# Side-chain swaps in a nanobody modelled against a PqqD family protein

The target is a PqqD family protein from Bacillaceae.

Target sequence: MAIKINKHIIFHEEKNESMLINFVDNYMIGLDQVSTLIWKELMKDRDEIEIINYLAEKYQEDKKLLYKDVKEFLNDLEQAGVIKK

Starting nanobody (the binder), numbered sequentially along the chain: QVQLVESGGGSVQAGGSLRLSCAASGRTFSLNAMAWFRQAPGKERENVAVIKLRQGIRYYAESVKGRFTISRDNAKNTVYLQMNSLKPEDTAVYYCAAKEDPDLDFRKPANYDYWGQGTQVTVSS

All structures and outcomes here are computational predictions rather than experimental measurements.

## Step 1: P102I

Replacing P102 in the binder's CDR3 with isoleucine is computed to be strongly unfavorable, and the starting design remains the incumbent. The proline rests against E72 in a target helix, whereas the variant cannot be placed on the target with confidence. Proline restricts the backbone, so its ring may help hold CDR3 in a suitable shape.

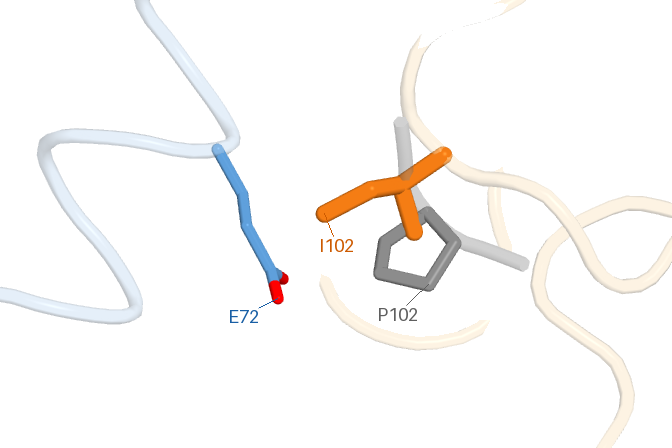
P102I beside target E72, with the old side chain in gray, the new one in orange and target residues in blue. These views use one predicted model apiece and draw its polar contacts as dashes; the text counts only contacts that most of the models share.

## Step 2: Q55T

With the CDR2 swap Q55T, the nanobody is expected to be a stronger binder, and it becomes the incumbent. Threonine keeps the glutamine's packing on target E72 and F73 and its hydrogen bond to D76, but gives up a backbone hydrogen bond to S35. Binder R54 now packs against target E72, and binder I57 against L77. Meanwhile, binder Y59, D103 and F106 lose contacts with target I29, Q79 and D76, respectively. The shorter polar side chain may let CDR2 sit more snugly against the helix.

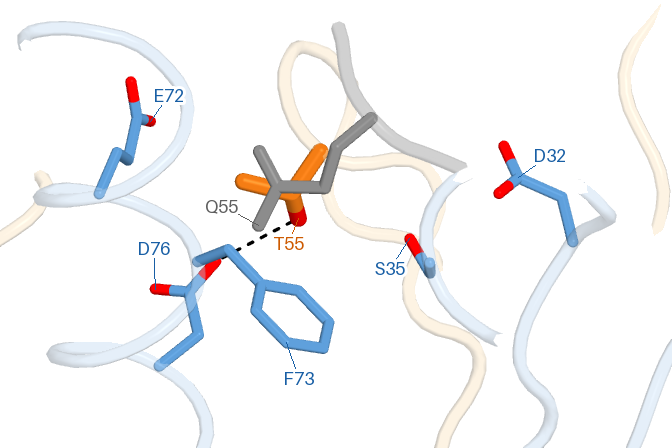
Q55T with target D32, S35, E72, F73 and D76.

## Step 3: R58E

The charge reversal R58E in CDR2 is computed to be highly unfavorable and is discarded. The arginine forms a salt bridge with target E17, lies against G30 and hydrogen-bonds to it backbone to backbone. Glutamate holds no lasting contact, and the pose moves. Binder K52 gains a salt bridge to target E72 but stops packing on D76, while binder R54 and T55 stop packing on E72. Repulsion from target E17 is a likely cause.

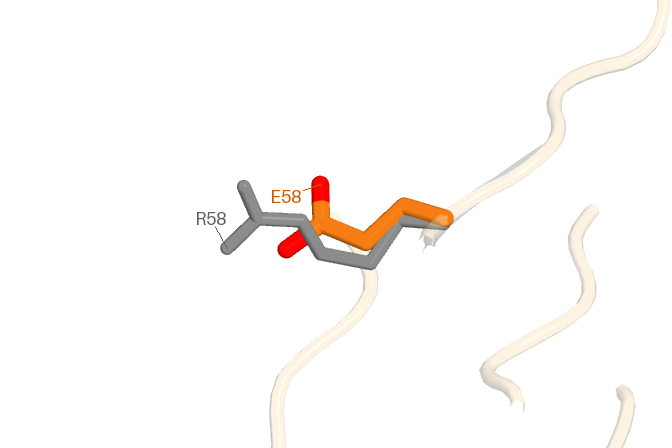
R58E with the old binder superposed on the new pose, where no target residue is near enough to be drawn.

## Step 4: D103R

D103R, in CDR3, is computed to be essentially neutral, so the incumbent stands. Aspartate and arginine alike only graze target Q79. With so little contact, the sign of the charge here seems to matter little.

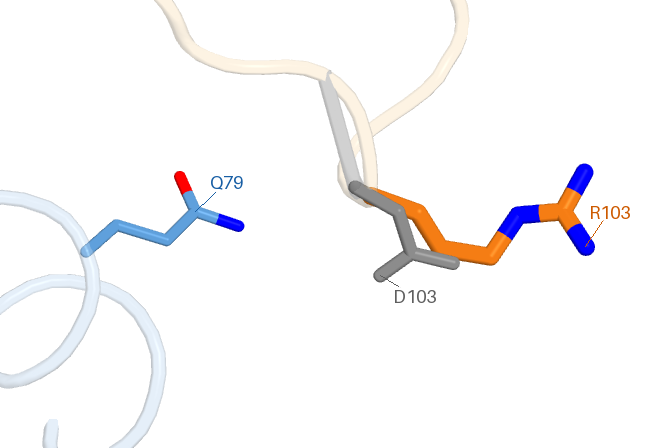
D103R next to target Q79.

## Step 5: R54M

The CDR2 variant R54M is expected to be a much weaker binder and is set aside. The arginine forms salt bridges with target D69 and E72, although it also lies near the like-charged K68. Methionine retains only the packing on E72, and binder I57 loses touch with target L77. Pairing with the acidic helix apparently outweighs any repulsion from the lysine.

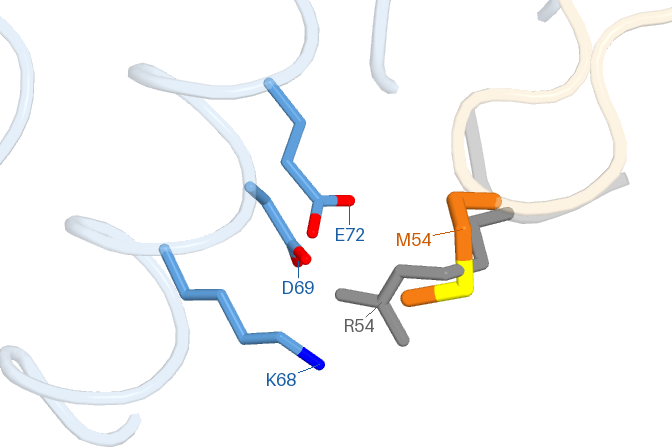
R54M with target K68, D69 and E72.

## Step 6: D103I

Isoleucine in place of D103 in CDR3 is computed to be very unfavorable, leaving the incumbent unchanged. The aspartate makes only glancing contact with target Q79, yet the variant has no reliable docked arrangement. The contacts do not explain this. Since arginine is tolerated, the position may need a polar side chain, or a β-branched one may distort the loop.

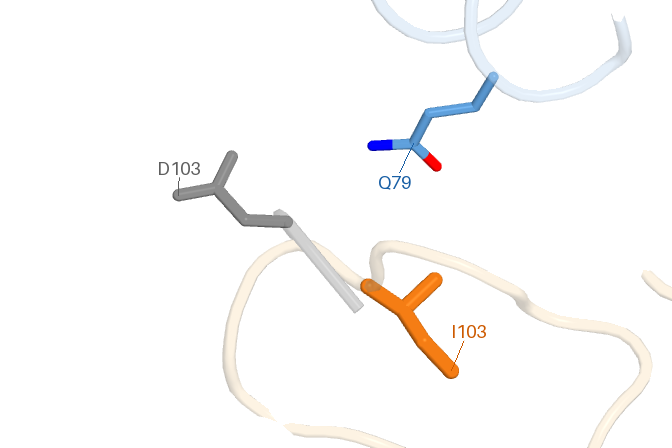
D103I near target Q79, with the variant superposed on the earlier design's pose.

## Step 7: R58M

R58M in CDR2 gives what is expected to be a weaker binder, and it is not retained. Methionine preserves the backbone hydrogen bond and packing with target G30 but cannot form the salt bridge to E17. Binder K65, in the framework, also loses its hydrogen bond to the backbone of target N26. The penalty is milder than with glutamate, consistent with losing an attraction without adding a repulsion.

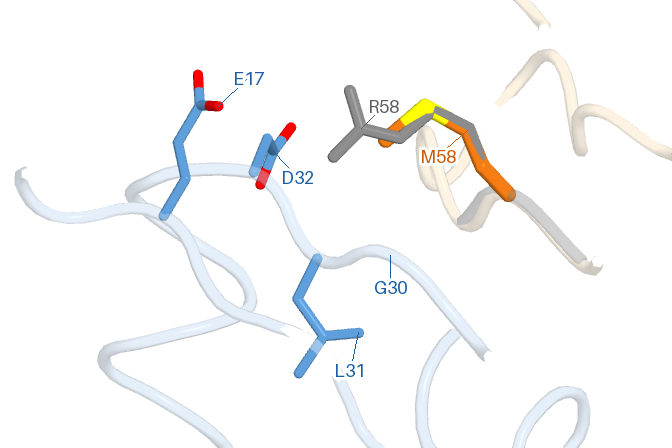
R58M with target E17, G30, L31 and D32.

## Step 8: G56H

The CDR2 swap G56H is computed to be favorable and joins Q55T in the incumbent. Glycine, lacking a side chain, scarcely reaches target G30. Histidine extends to D32 in a target loop, packing against it and forming a hydrogen bond. An imidazole ring is a good partner for a carboxylate, and this added polar contact probably accounts for the gain.

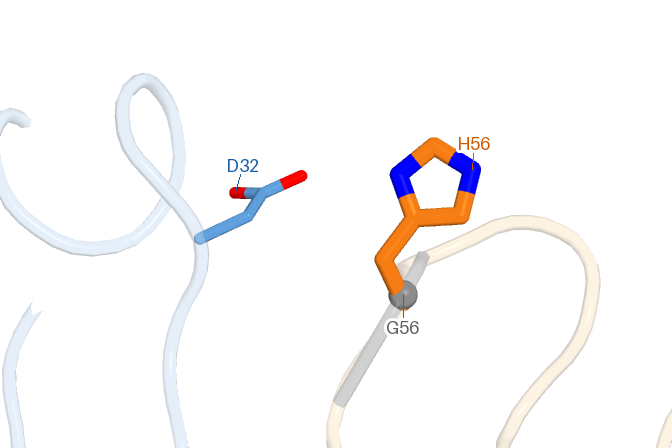
G56H beside target D32.

## Step 9: Y59H

With Y59H in CDR2, the nanobody is expected to be a far weaker binder, so the tyrosine stays. It packs against Y27 on a target strand, while the histidine variant yields no trustworthy pose. A smaller, more polar ring may be a poor substitute on this hydrophobic surface.

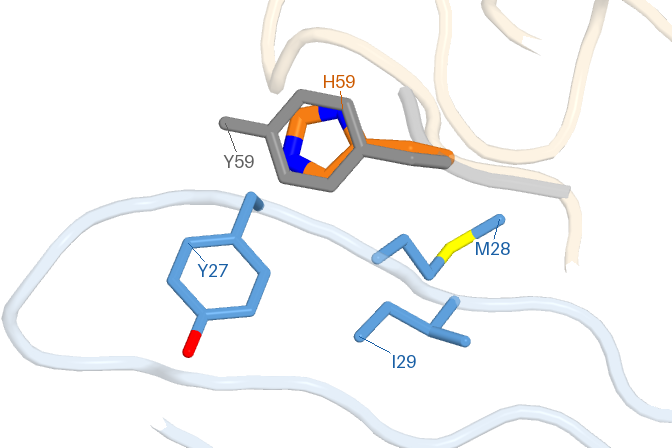
Y59H with target Y27, M28 and I29.

## Step 10: R107Y

Exchanging R107 in CDR3 for tyrosine is computed to be strongly unfavorable, and the incumbent is kept. Arginine hydrogen-bonds to the backbone of target Q79, but tyrosine finds no stable partner. Hydrogen bonds from binder N32 in CDR1 to target E72, and from binder K65 to the backbone of target N26, also disappear. A long, flexible donor seems better able than a rigid ring to reach the backbone near the end of the helix.

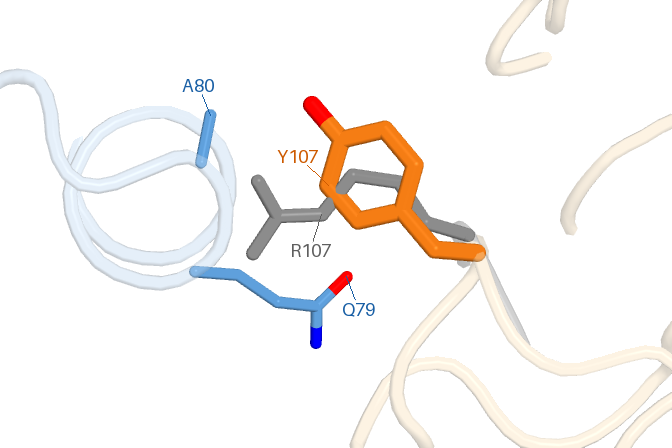
R107Y with target Q79 and A80.

## Step 11: R58M

Tried on the incumbent that now carries H56, the CDR2 swap R58M is again computed to be unfavorable and is dropped. As before, the contacts with target G30 survive and the salt bridge to E17 does not. No other contact is lost this time, which points more directly to the value of the charge pair.

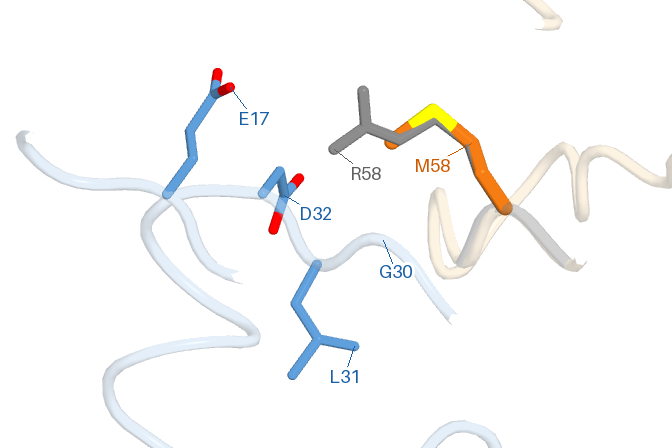
R58M in the H56 background, with target E17, G30, L31 and D32.

## Step 12: I57M

The CDR2 variant I57M is expected to be a stronger binder and takes over as the incumbent. Isoleucine packs against target F73, D76 and L77, all on the helix. Methionine keeps D76 and L77 but trades F73 for I29 on the strand, while binder N32 loses its hydrogen bond to target E72. The longer, unbranched side chain probably fits the hydrophobic space between helix and strand better.

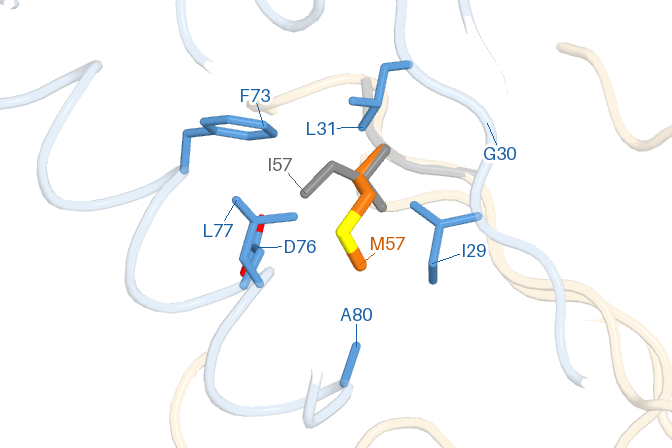
I57M with target I29, G30, L31, F73, D76, L77 and A80.

## Step 13: Y59I

Y59I in CDR2 is computed to be unfavorable and is not carried forward. Isoleucine keeps the tyrosine's packing on target Y27 and adds I29, and binder M57 gains contact with target L31. However, binder K65 loses both its packing on target N26 and its hydrogen bond to that residue's backbone. A hydrophobic replacement evidently supports the pose better than histidine does, but the tyrosine ring may be needed to keep the adjoining framework seated.

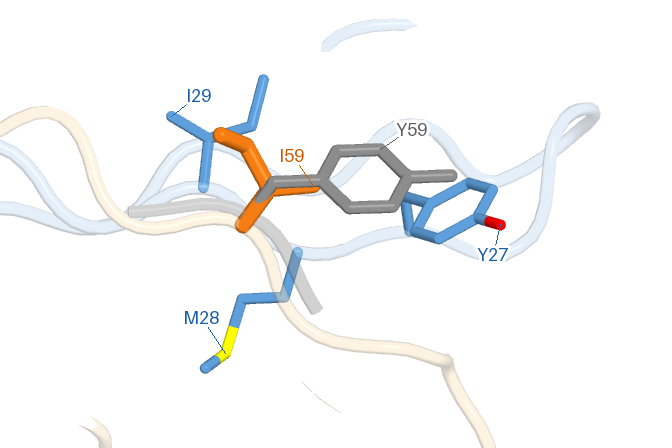
Y59I with target Y27, M28 and I29.

## Step 14: Y59R

Arginine at the same CDR2 position, Y59R, is expected to make a much weaker binder, and the incumbent holds. Where tyrosine lies against target Y27, the variant cannot be docked with any certainty. Together with histidine and isoleucine, this suggests that the site prefers a largely nonpolar side chain, with tyrosine the best of those tried.

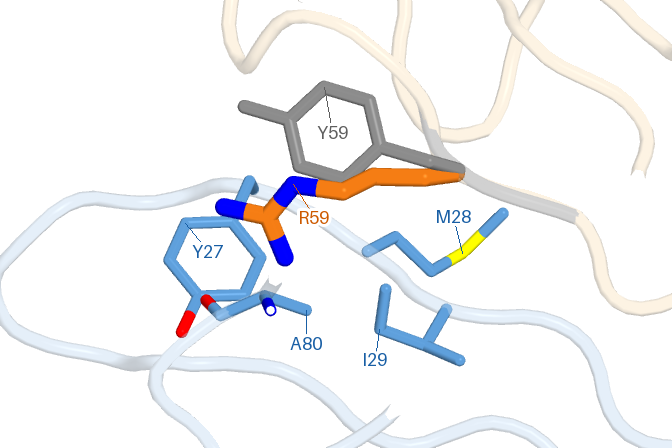
Y59R with target Y27, M28, I29 and A80, the variant superposed on the earlier design's pose.

## Step 15: R107G

Removing the CDR3 side chain with R107G is computed to be highly unfavorable, so arginine is retained. Its hydrogen bond to the backbone of target Q79 is lost, and glycine makes no persistent contact. Binder N32 regains its hydrogen bond to target E72 and binder H56 packs more against target D32, without making up the loss. Because both a bulky ring and no side chain fare poorly, the arginine's reach and hydrogen bonding probably matter more than size alone.

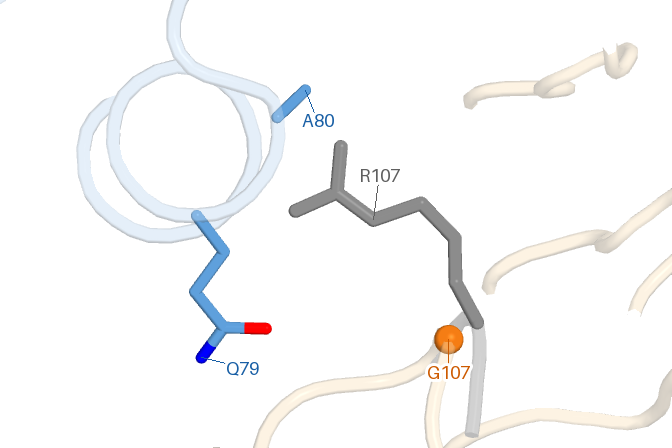
R107G with target Q79 and A80.

## Step 16: F106S

The CDR3 variant F106S is expected to be a weaker binder and does not displace the incumbent. In the incumbent, phenylalanine covers target Q79 and A80, whereas serine keeps no consistent contact. The small polar side chain presumably leaves this end of the helix uncovered.

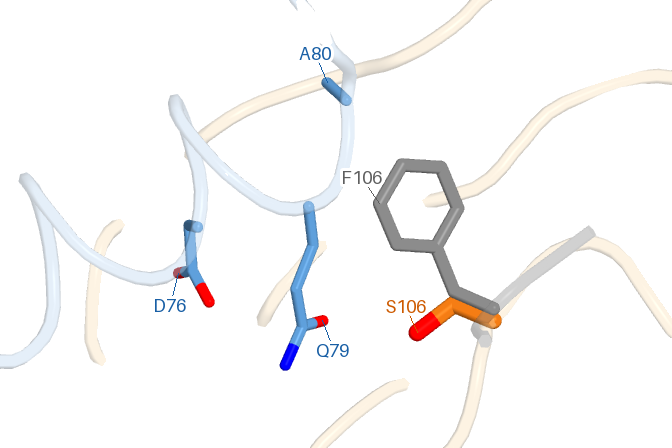
F106S with target D76, Q79 and A80.

## Final design and what the target favors

The best design overall carries Q55T, G56H and I57M, which lie side by side in CDR2. It is expected to be a much stronger binder than the starting nanobody, and its interface is predicted with confidence.

Final sequence: QVQLVESGGGSVQAGGSLRLSCAASGRTFSLNAMAWFRQAPGKERENVAVIKLRTHMRYYAESVKGRFTISRDNAKNTVYLQMNSLKPEDTAVYYCAAKEDPDLDFRKPANYDYWGQGTQVTVSS

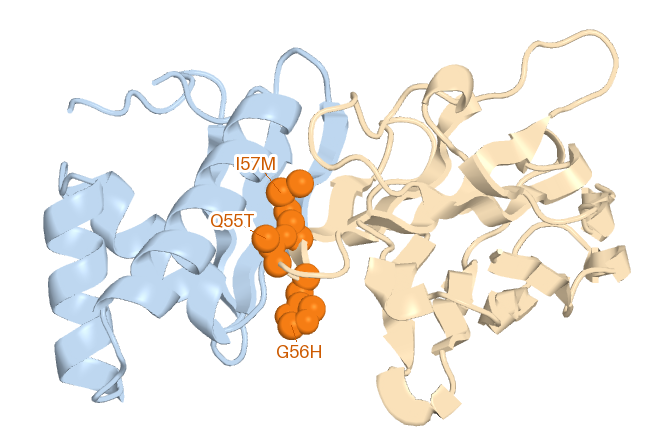
The whole final complex, with the target in pale blue, the binder in pale orange and side chains that differ from the start as orange spheres.

The predictions favor an interface carried mainly by CDR2, which meets the target's acidic residues with positive charges and hydrogen-bond donors. Binder R54 pairs with target E72, R58 with E17, and K52 (not varied here) with D76. A short polar threonine at binder position 55 also bonds to target D76, and histidine at 56 reaches target D32.

Nonpolar surfaces favor a flexible methionine at binder position 57, between target I29 and L77, and tyrosine at 59, against target Y27. The target strand also pairs backbone to backbone with the binder, G30 with binder R58 and M28 with binder Y60, while binder E62 and K65 meet target N26. In CDR3, the predictions favor proline at 102, a large ring at 106 and arginine at 107, all engaging the helix near target Q79. Binder position 103 accepts either charge.

The swaps to avoid, by these predictions, are those that neutralize binder R54 or R58, make position 58 acidic, put histidine, arginine or even isoleucine at 59, place isoleucine at 102 or 103, shrink F106 to serine, or replace R107 with tyrosine or glycine.